Engineer: The target is bovine StAR-related lipid transfer protein 5 (STARD5): MDLATAAQVSEAVAEKMLQYRRDKSGWKICREGNGVSVSWRPSVEFPGNLYKGEGIVNGTPEQVWDCVKPLAGTLRAQWDENVNSFEIIESLTDTLLFSRTTTPSAVMKLISPRDFVDLILVRTYEDGTISSNAANVEHPSCPPNPAYVRGFNHPCGCFCEPLPGEPNKTSLVTFFQTDLSGYLPQSVVDSFFPRSMAGFYANLEKAVKKFFG

The starting antibody Fv, with each chain numbered sequentially, is: VH: QVQLQESGPGLVRPSQTLSLTCTVSGYSISSGYQWSWVRQPPGRGLEWIGYIYYLGSTTYNPSLKSRVTMLRDTSKNQFSLRLSSVTAADTAVYYCARLTVNFYGTVYFDYWGQGSLVTVSS VL: DIQMTQSPSSLSASVGDRVTITCRASQDISKYLNWYQQKPGKAPKLLIYRASSLESGVPSRFSGSGSGTDFTFTISSLQPEDIATYYCQQTFGTPYTFGQGTKVEIK

Analyst: All structures and binding outcomes here are computational predictions, and none has been measured.

Engineer: The first trial pairs H:N102V with L:Y32N, where H: and L: mark the binder's heavy and light chains and target residues go unprefixed. Does binding get worse or better?

Analyst: Far worse, most likely. L:Y32 in CDR-L1 rests against M1 and E138 and hydrogen bonds to the E138 backbone, while H:N102 in CDR-H3 only grazes V9. The variant has no reliably predicted pose. Losing the tyrosine's ring and reach is a plausible cause, but the replacements are not separated. The starting design remains the incumbent.

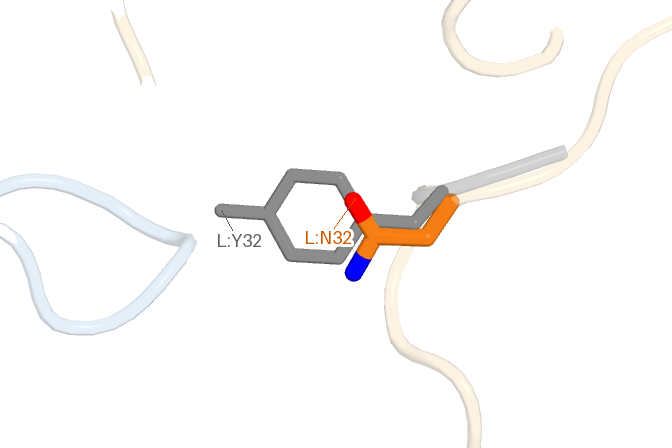
Close-up of L:Y32N, with the old side chain gray and the new one orange; target residues, blue in close-ups, are too distant to appear here. Dashes in these pictures mark polar contacts in a single prediction; the text goes by what most predictions agree on, which may be fewer bonds.

Engineer: What's the likely effect of L:G93N with L:T94K, both in CDR-L3?

Analyst: Likely a large loss in binding. L:T94 hydrogen bonds to D2 through both backbone and side chain, and L:G93 just brushes D2. The variant cannot be placed with confidence. Lysine complements aspartate in charge, but may be too long to replace threonine's close hydrogen bond, and the asparagine could also contribute. Neither is kept.

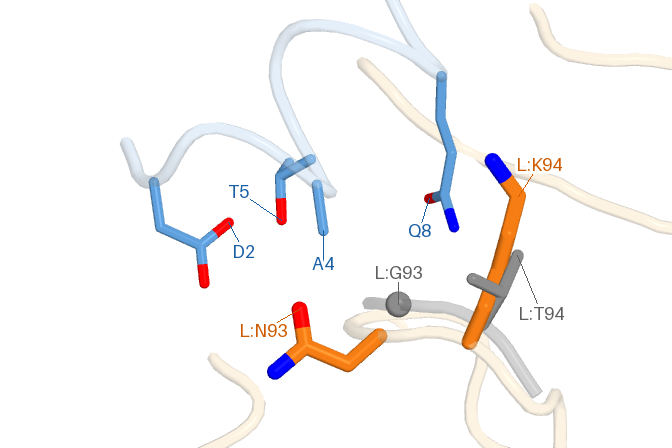
L:G93N and L:T94K with target residues D2, A4, T5 and Q8.

Engineer: Comment on whether H:L55R with L:G93S favours or disfavours binding.

Analyst: The pair is predicted to favour it strongly. H:L55 in CDR-H2 has no persistent contact, whereas arginine forms a salt bridge with E11 on a target helix. L:S93 loses the glycine's faint touch on D2, and elsewhere L:R50 comes against F152. The charge pairing is the likeliest explanation, though this trial does not isolate it. Both replacements enter the incumbent.

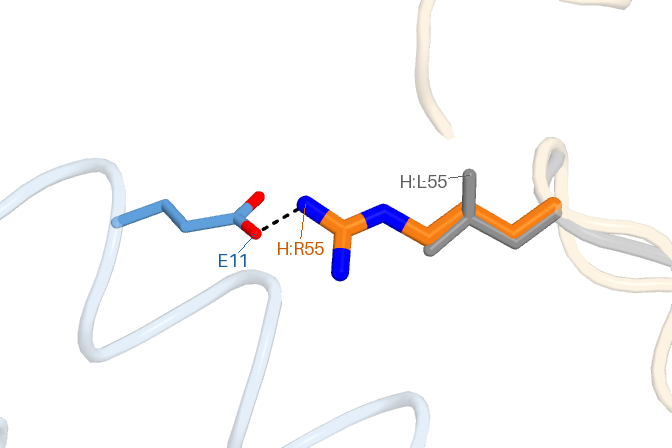
H:L55R with target residue E11.

Engineer: Is it true that H:G105H would leave binding unaffected?

Analyst: No, predicted binding would drop sharply. This CDR-H3 glycine lies in glancing contact with M1, V9 and V137, and with histidine no dependable pose emerges. There is probably no room for a ring, or the loop may need glycine's flexibility. The glycine stays.

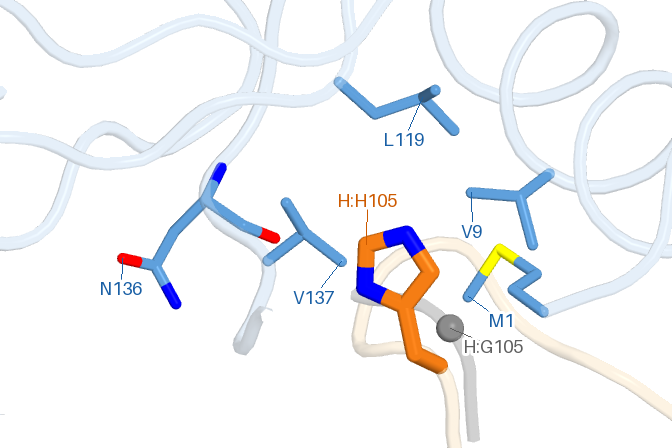
H:G105H with target residues M1, V9, L119, N136 and V137.

Engineer: Which better describes the L:F92W variant: a stronger binder than the incumbent, or a weaker one?

Analyst: A stronger binder, as modelled. In the incumbent, this CDR-L3 phenylalanine leans on P140, while tryptophan spans M1, H139 and P140. The larger ring probably covers this loop surface more fully. Elsewhere, H:Q34 and H:Y51 shift to Q8 from T5 and D2 respectively, L:D28 meets P140, and H:Y54 loses its hydrogen bond to E11. The tryptophan is carried forward.

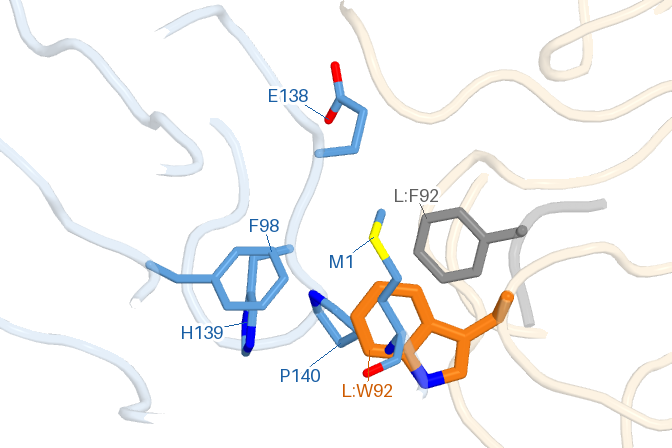
L:F92W with target residues M1, F98, E138, H139 and P140.

Engineer: Can you tell me whether binding gets worse or better with H:N102V plus H:V107T?

Analyst: Much worse, most likely. In CDR-H3, H:N102 only skims V9 and H:V107 only skims T5, yet the variant has no trustworthy pose. Such light contacts do not explain the loss. A polar threonine might disturb the loop's own packing, but that is conjecture. The incumbent stands.

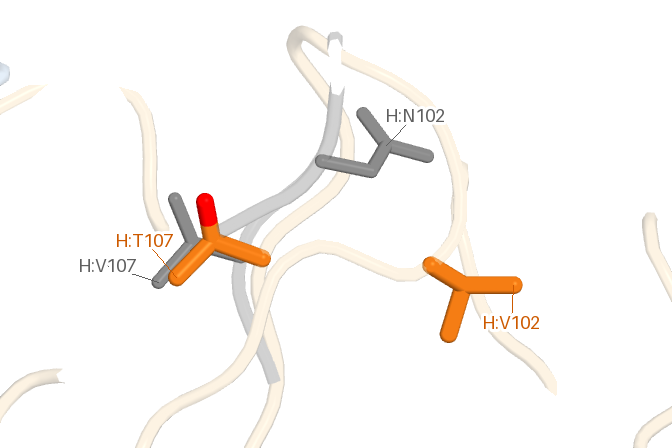
H:N102V and H:V107T, with no target residue near enough to be drawn.

Engineer: What's the likely effect of H:Y53T together with H:N102V?

Analyst: Likely no real change. H:Y53 in CDR-H2 presses against Q8, which the shorter threonine hardly reaches, and H:V102 brushes V9 and A12. H:V101 gains contact with Q8 and L:S93 bonds to the D2 backbone, perhaps offsetting contacts lost from H:Q34 and H:Y51 to Q8 and from L:S30 to P140. Neither replacement is kept. Since H:V102 is tolerated here, suspicion for the earlier losses falls on L:Y32N and H:V107T, although the backgrounds differ.

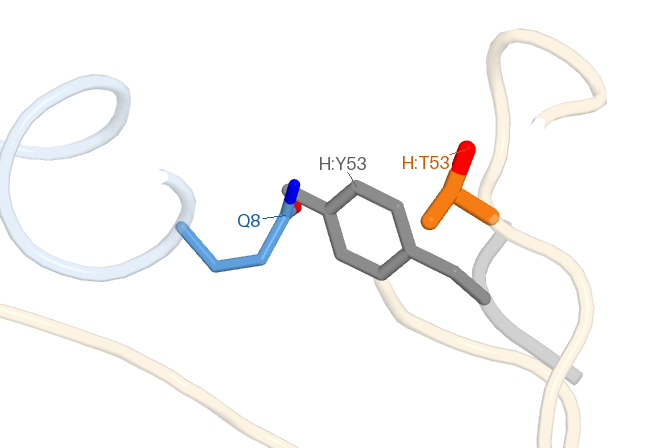
H:Y53T with target residue Q8.

Engineer: Does combining H:Q34S with H:N102T favour or disfavour binding?

Analyst: It favours binding in the prediction. At H:34 in CDR-H1, serine keeps glutamine's hydrogen bond to Q8 but gives up its packing. H:T102 lightly touches A12 as well as V9. Meanwhile H:V101 settles against Q8, and L:T94 against D2. A smaller polar residue may let the helix sit closer, but neither replacement can take the credit alone. Both join the incumbent.

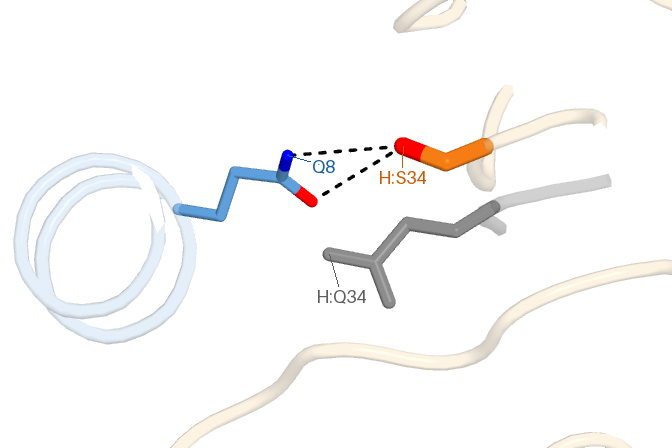
H:Q34S with target residue Q8.

Engineer: Is it true that L:K31L would leave binding unaffected?

Analyst: Yes, essentially unaffected, by prediction. This CDR-L1 lysine has no lasting contact with the target. Leucine lies against E138, but the salt bridge from H:R55 to E11 disappears, so the effects may cancel. Leucine also offers a carboxylate no polar partner. The incumbent is unchanged.

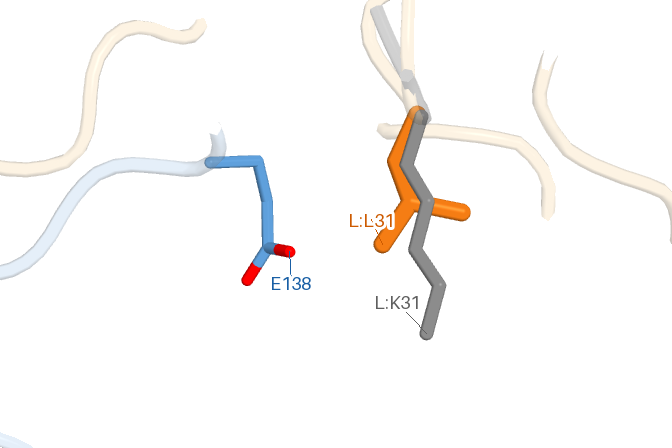
L:K31L with target residue E138.

Engineer: Is the L:K31A variant a stronger binder than the incumbent, or a weaker one?

Analyst: Neither; it is expected to bind equivalently. Unlike lysine, alanine hydrogen bonds to E138 through its backbone. A small residue may allow that approach, but the bond alone appears insufficient. Alanine is not adopted.

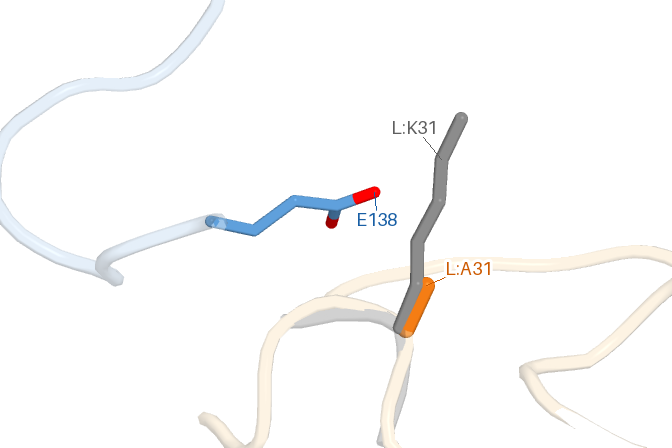
L:K31A with target residue E138.

Engineer: Does binding get worse or better with L:K31S?

Analyst: Better, most likely. Where lysine makes no stable contact, serine hydrogen bonds to E138 through both backbone and hydroxyl. L:S93 also gains a bond to the D2 backbone. Set beside leucine and alanine, this suggests that the benefit comes from a short side chain able to donate a hydrogen bond to the carboxylate. This variant becomes the incumbent.

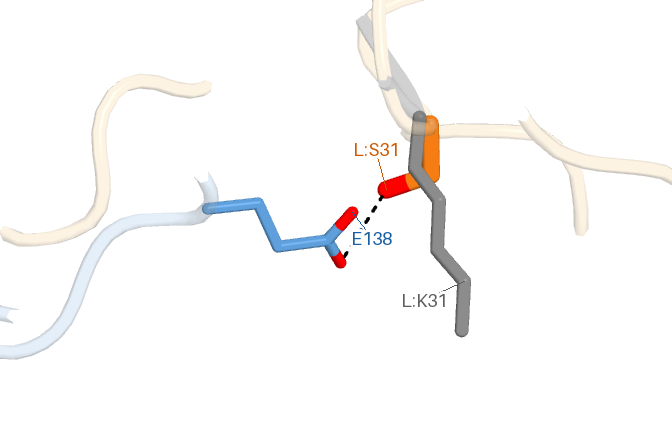
L:K31S with target residue E138.

Engineer: What's the likely effect of H:V101H?

Analyst: Likely a loss in binding. This CDR-H3 valine sits against Q8 and V9. Histidine also reaches T5, and H:Y53 gains a hydrogen bond to Q8. However, H:S34 and H:Y51 lose their bonds to Q8, and H:Y51 loses its packing there too. The bulkier ring seems to disrupt that network, so valine stays.

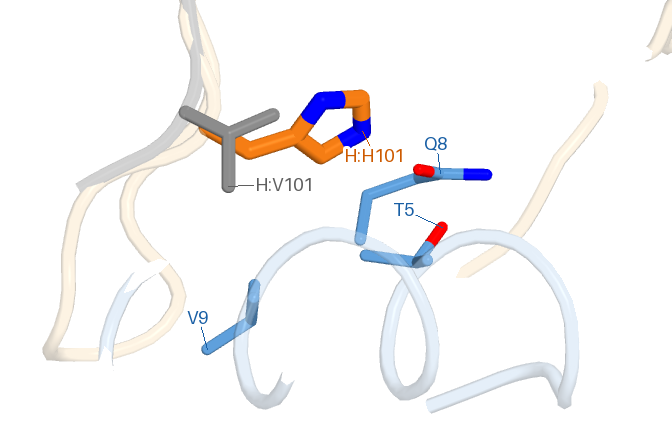
H:V101H with target residues T5, Q8 and V9.

Engineer: Comment on whether H:Y51H with H:F103Q favours or disfavours binding.

Analyst: It is predicted to do neither. Histidine at H:51 in CDR-H2 preserves the hydrogen bond to Q8 without the tyrosine's packing. H:F103 in CDR-H3 lies across A12, V13, K16, E45 and P155; glutamine keeps A12, V13 and P155 and hydrogen bonds to E45. New bonds also join H:Y104 to E45 and L:S93 to D2, but H:Y53 and H:R55 let go of E11. Gains and losses appear to balance, and the incumbent holds.

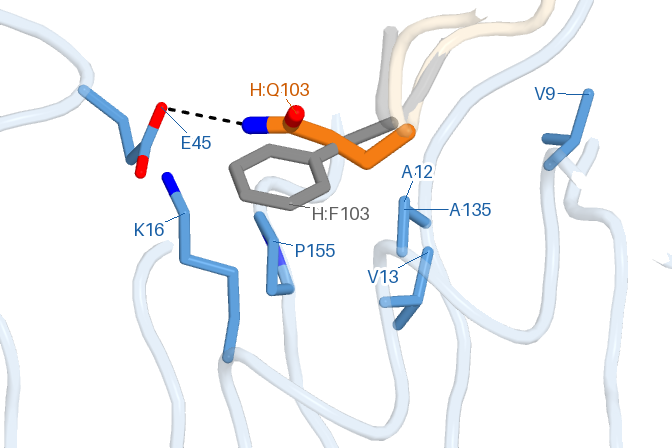
H:F103Q with target residues including A12, V13, K16, E45 and P155.

Engineer: Would H:F103M leave binding unaffected?

Analyst: Yes, computed binding is essentially the same. Methionine retains the phenylalanine's contacts except E45, while L:S30 loses its packing against E138 and L:S93 against D2. A flexible hydrophobic chain seems to serve this largely nonpolar patch about as well as a ring. Phenylalanine is retained.

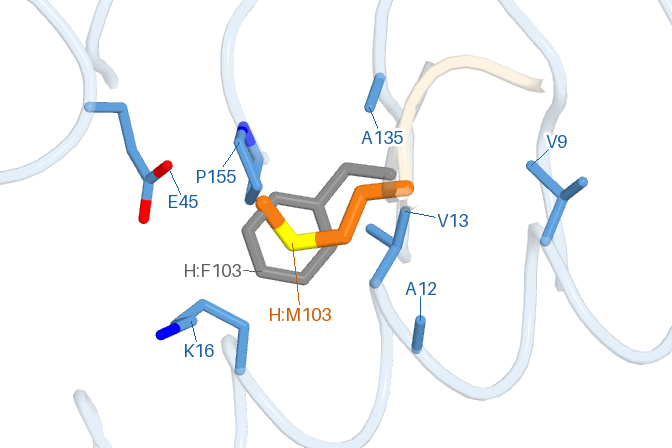
H:F103M with target residues including A12, V13, K16, E45 and P155.

Engineer: Which design ranks best overall?

Analyst: The one carrying H:Q34S, H:L55R, H:N102T, L:K31S, L:F92W and L:G93S. It has a confidently modelled interface and is predicted to bind far better than the start: VH: QVQLQESGPGLVRPSQTLSLTCTVSGYSISSGYSWSWVRQPPGRGLEWIGYIYYRGSTTYNPSLKSRVTMLRDTSKNQFSLRLSSVTAADTAVYYCARLTVTFYGTVYFDYWGQGSLVTVSS VL: DIQMTQSPSSLSASVGDRVTITCRASQDISSYLNWYQQKPGKAPKLLIYRASSLESGVPSRFSGSGSGTDFTFTISSLQPEDIATYYCQQTWSTPYTFGQGTKVEIK

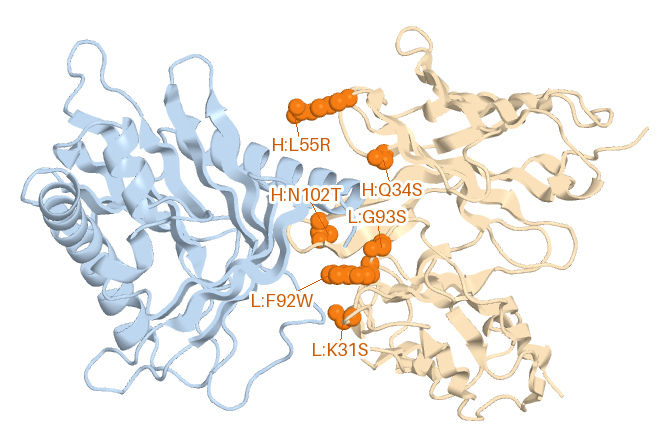
The whole final complex, with the target pale blue, the binder pale orange and side chains that differ from the start as orange spheres.

Engineer: What does this target want from a binder?

Analyst: Along the helix, the predictions favour hydrogen bond partners for Q8 at H:34 and H:51, a compact valine at H:101, and arginine at H:55, which pairs with E11 and E15 in the best design. H:103 covers A12, V13 and P155, with phenylalanine or methionine, or glutamine when accompanied by H:Y51H. H:Y104 lies against A135, N136, F152, H154 and P155, though no trial varies it.

On the target's loops, they favour a broad aromatic at L:92 for M1, H139 and P140, and a small hydroxyl at L:31 for E138. Keeping L:Y32 at M1 and E138, L:T94 at D2, and H:V107 also looks prudent, although that evidence comes from paired replacements.

They argue against bulk at H:105 and H:101, and against adding a contact at the cost of existing polar bonds to Q8 or E11, which brings no predicted gain at H:101 or L:31.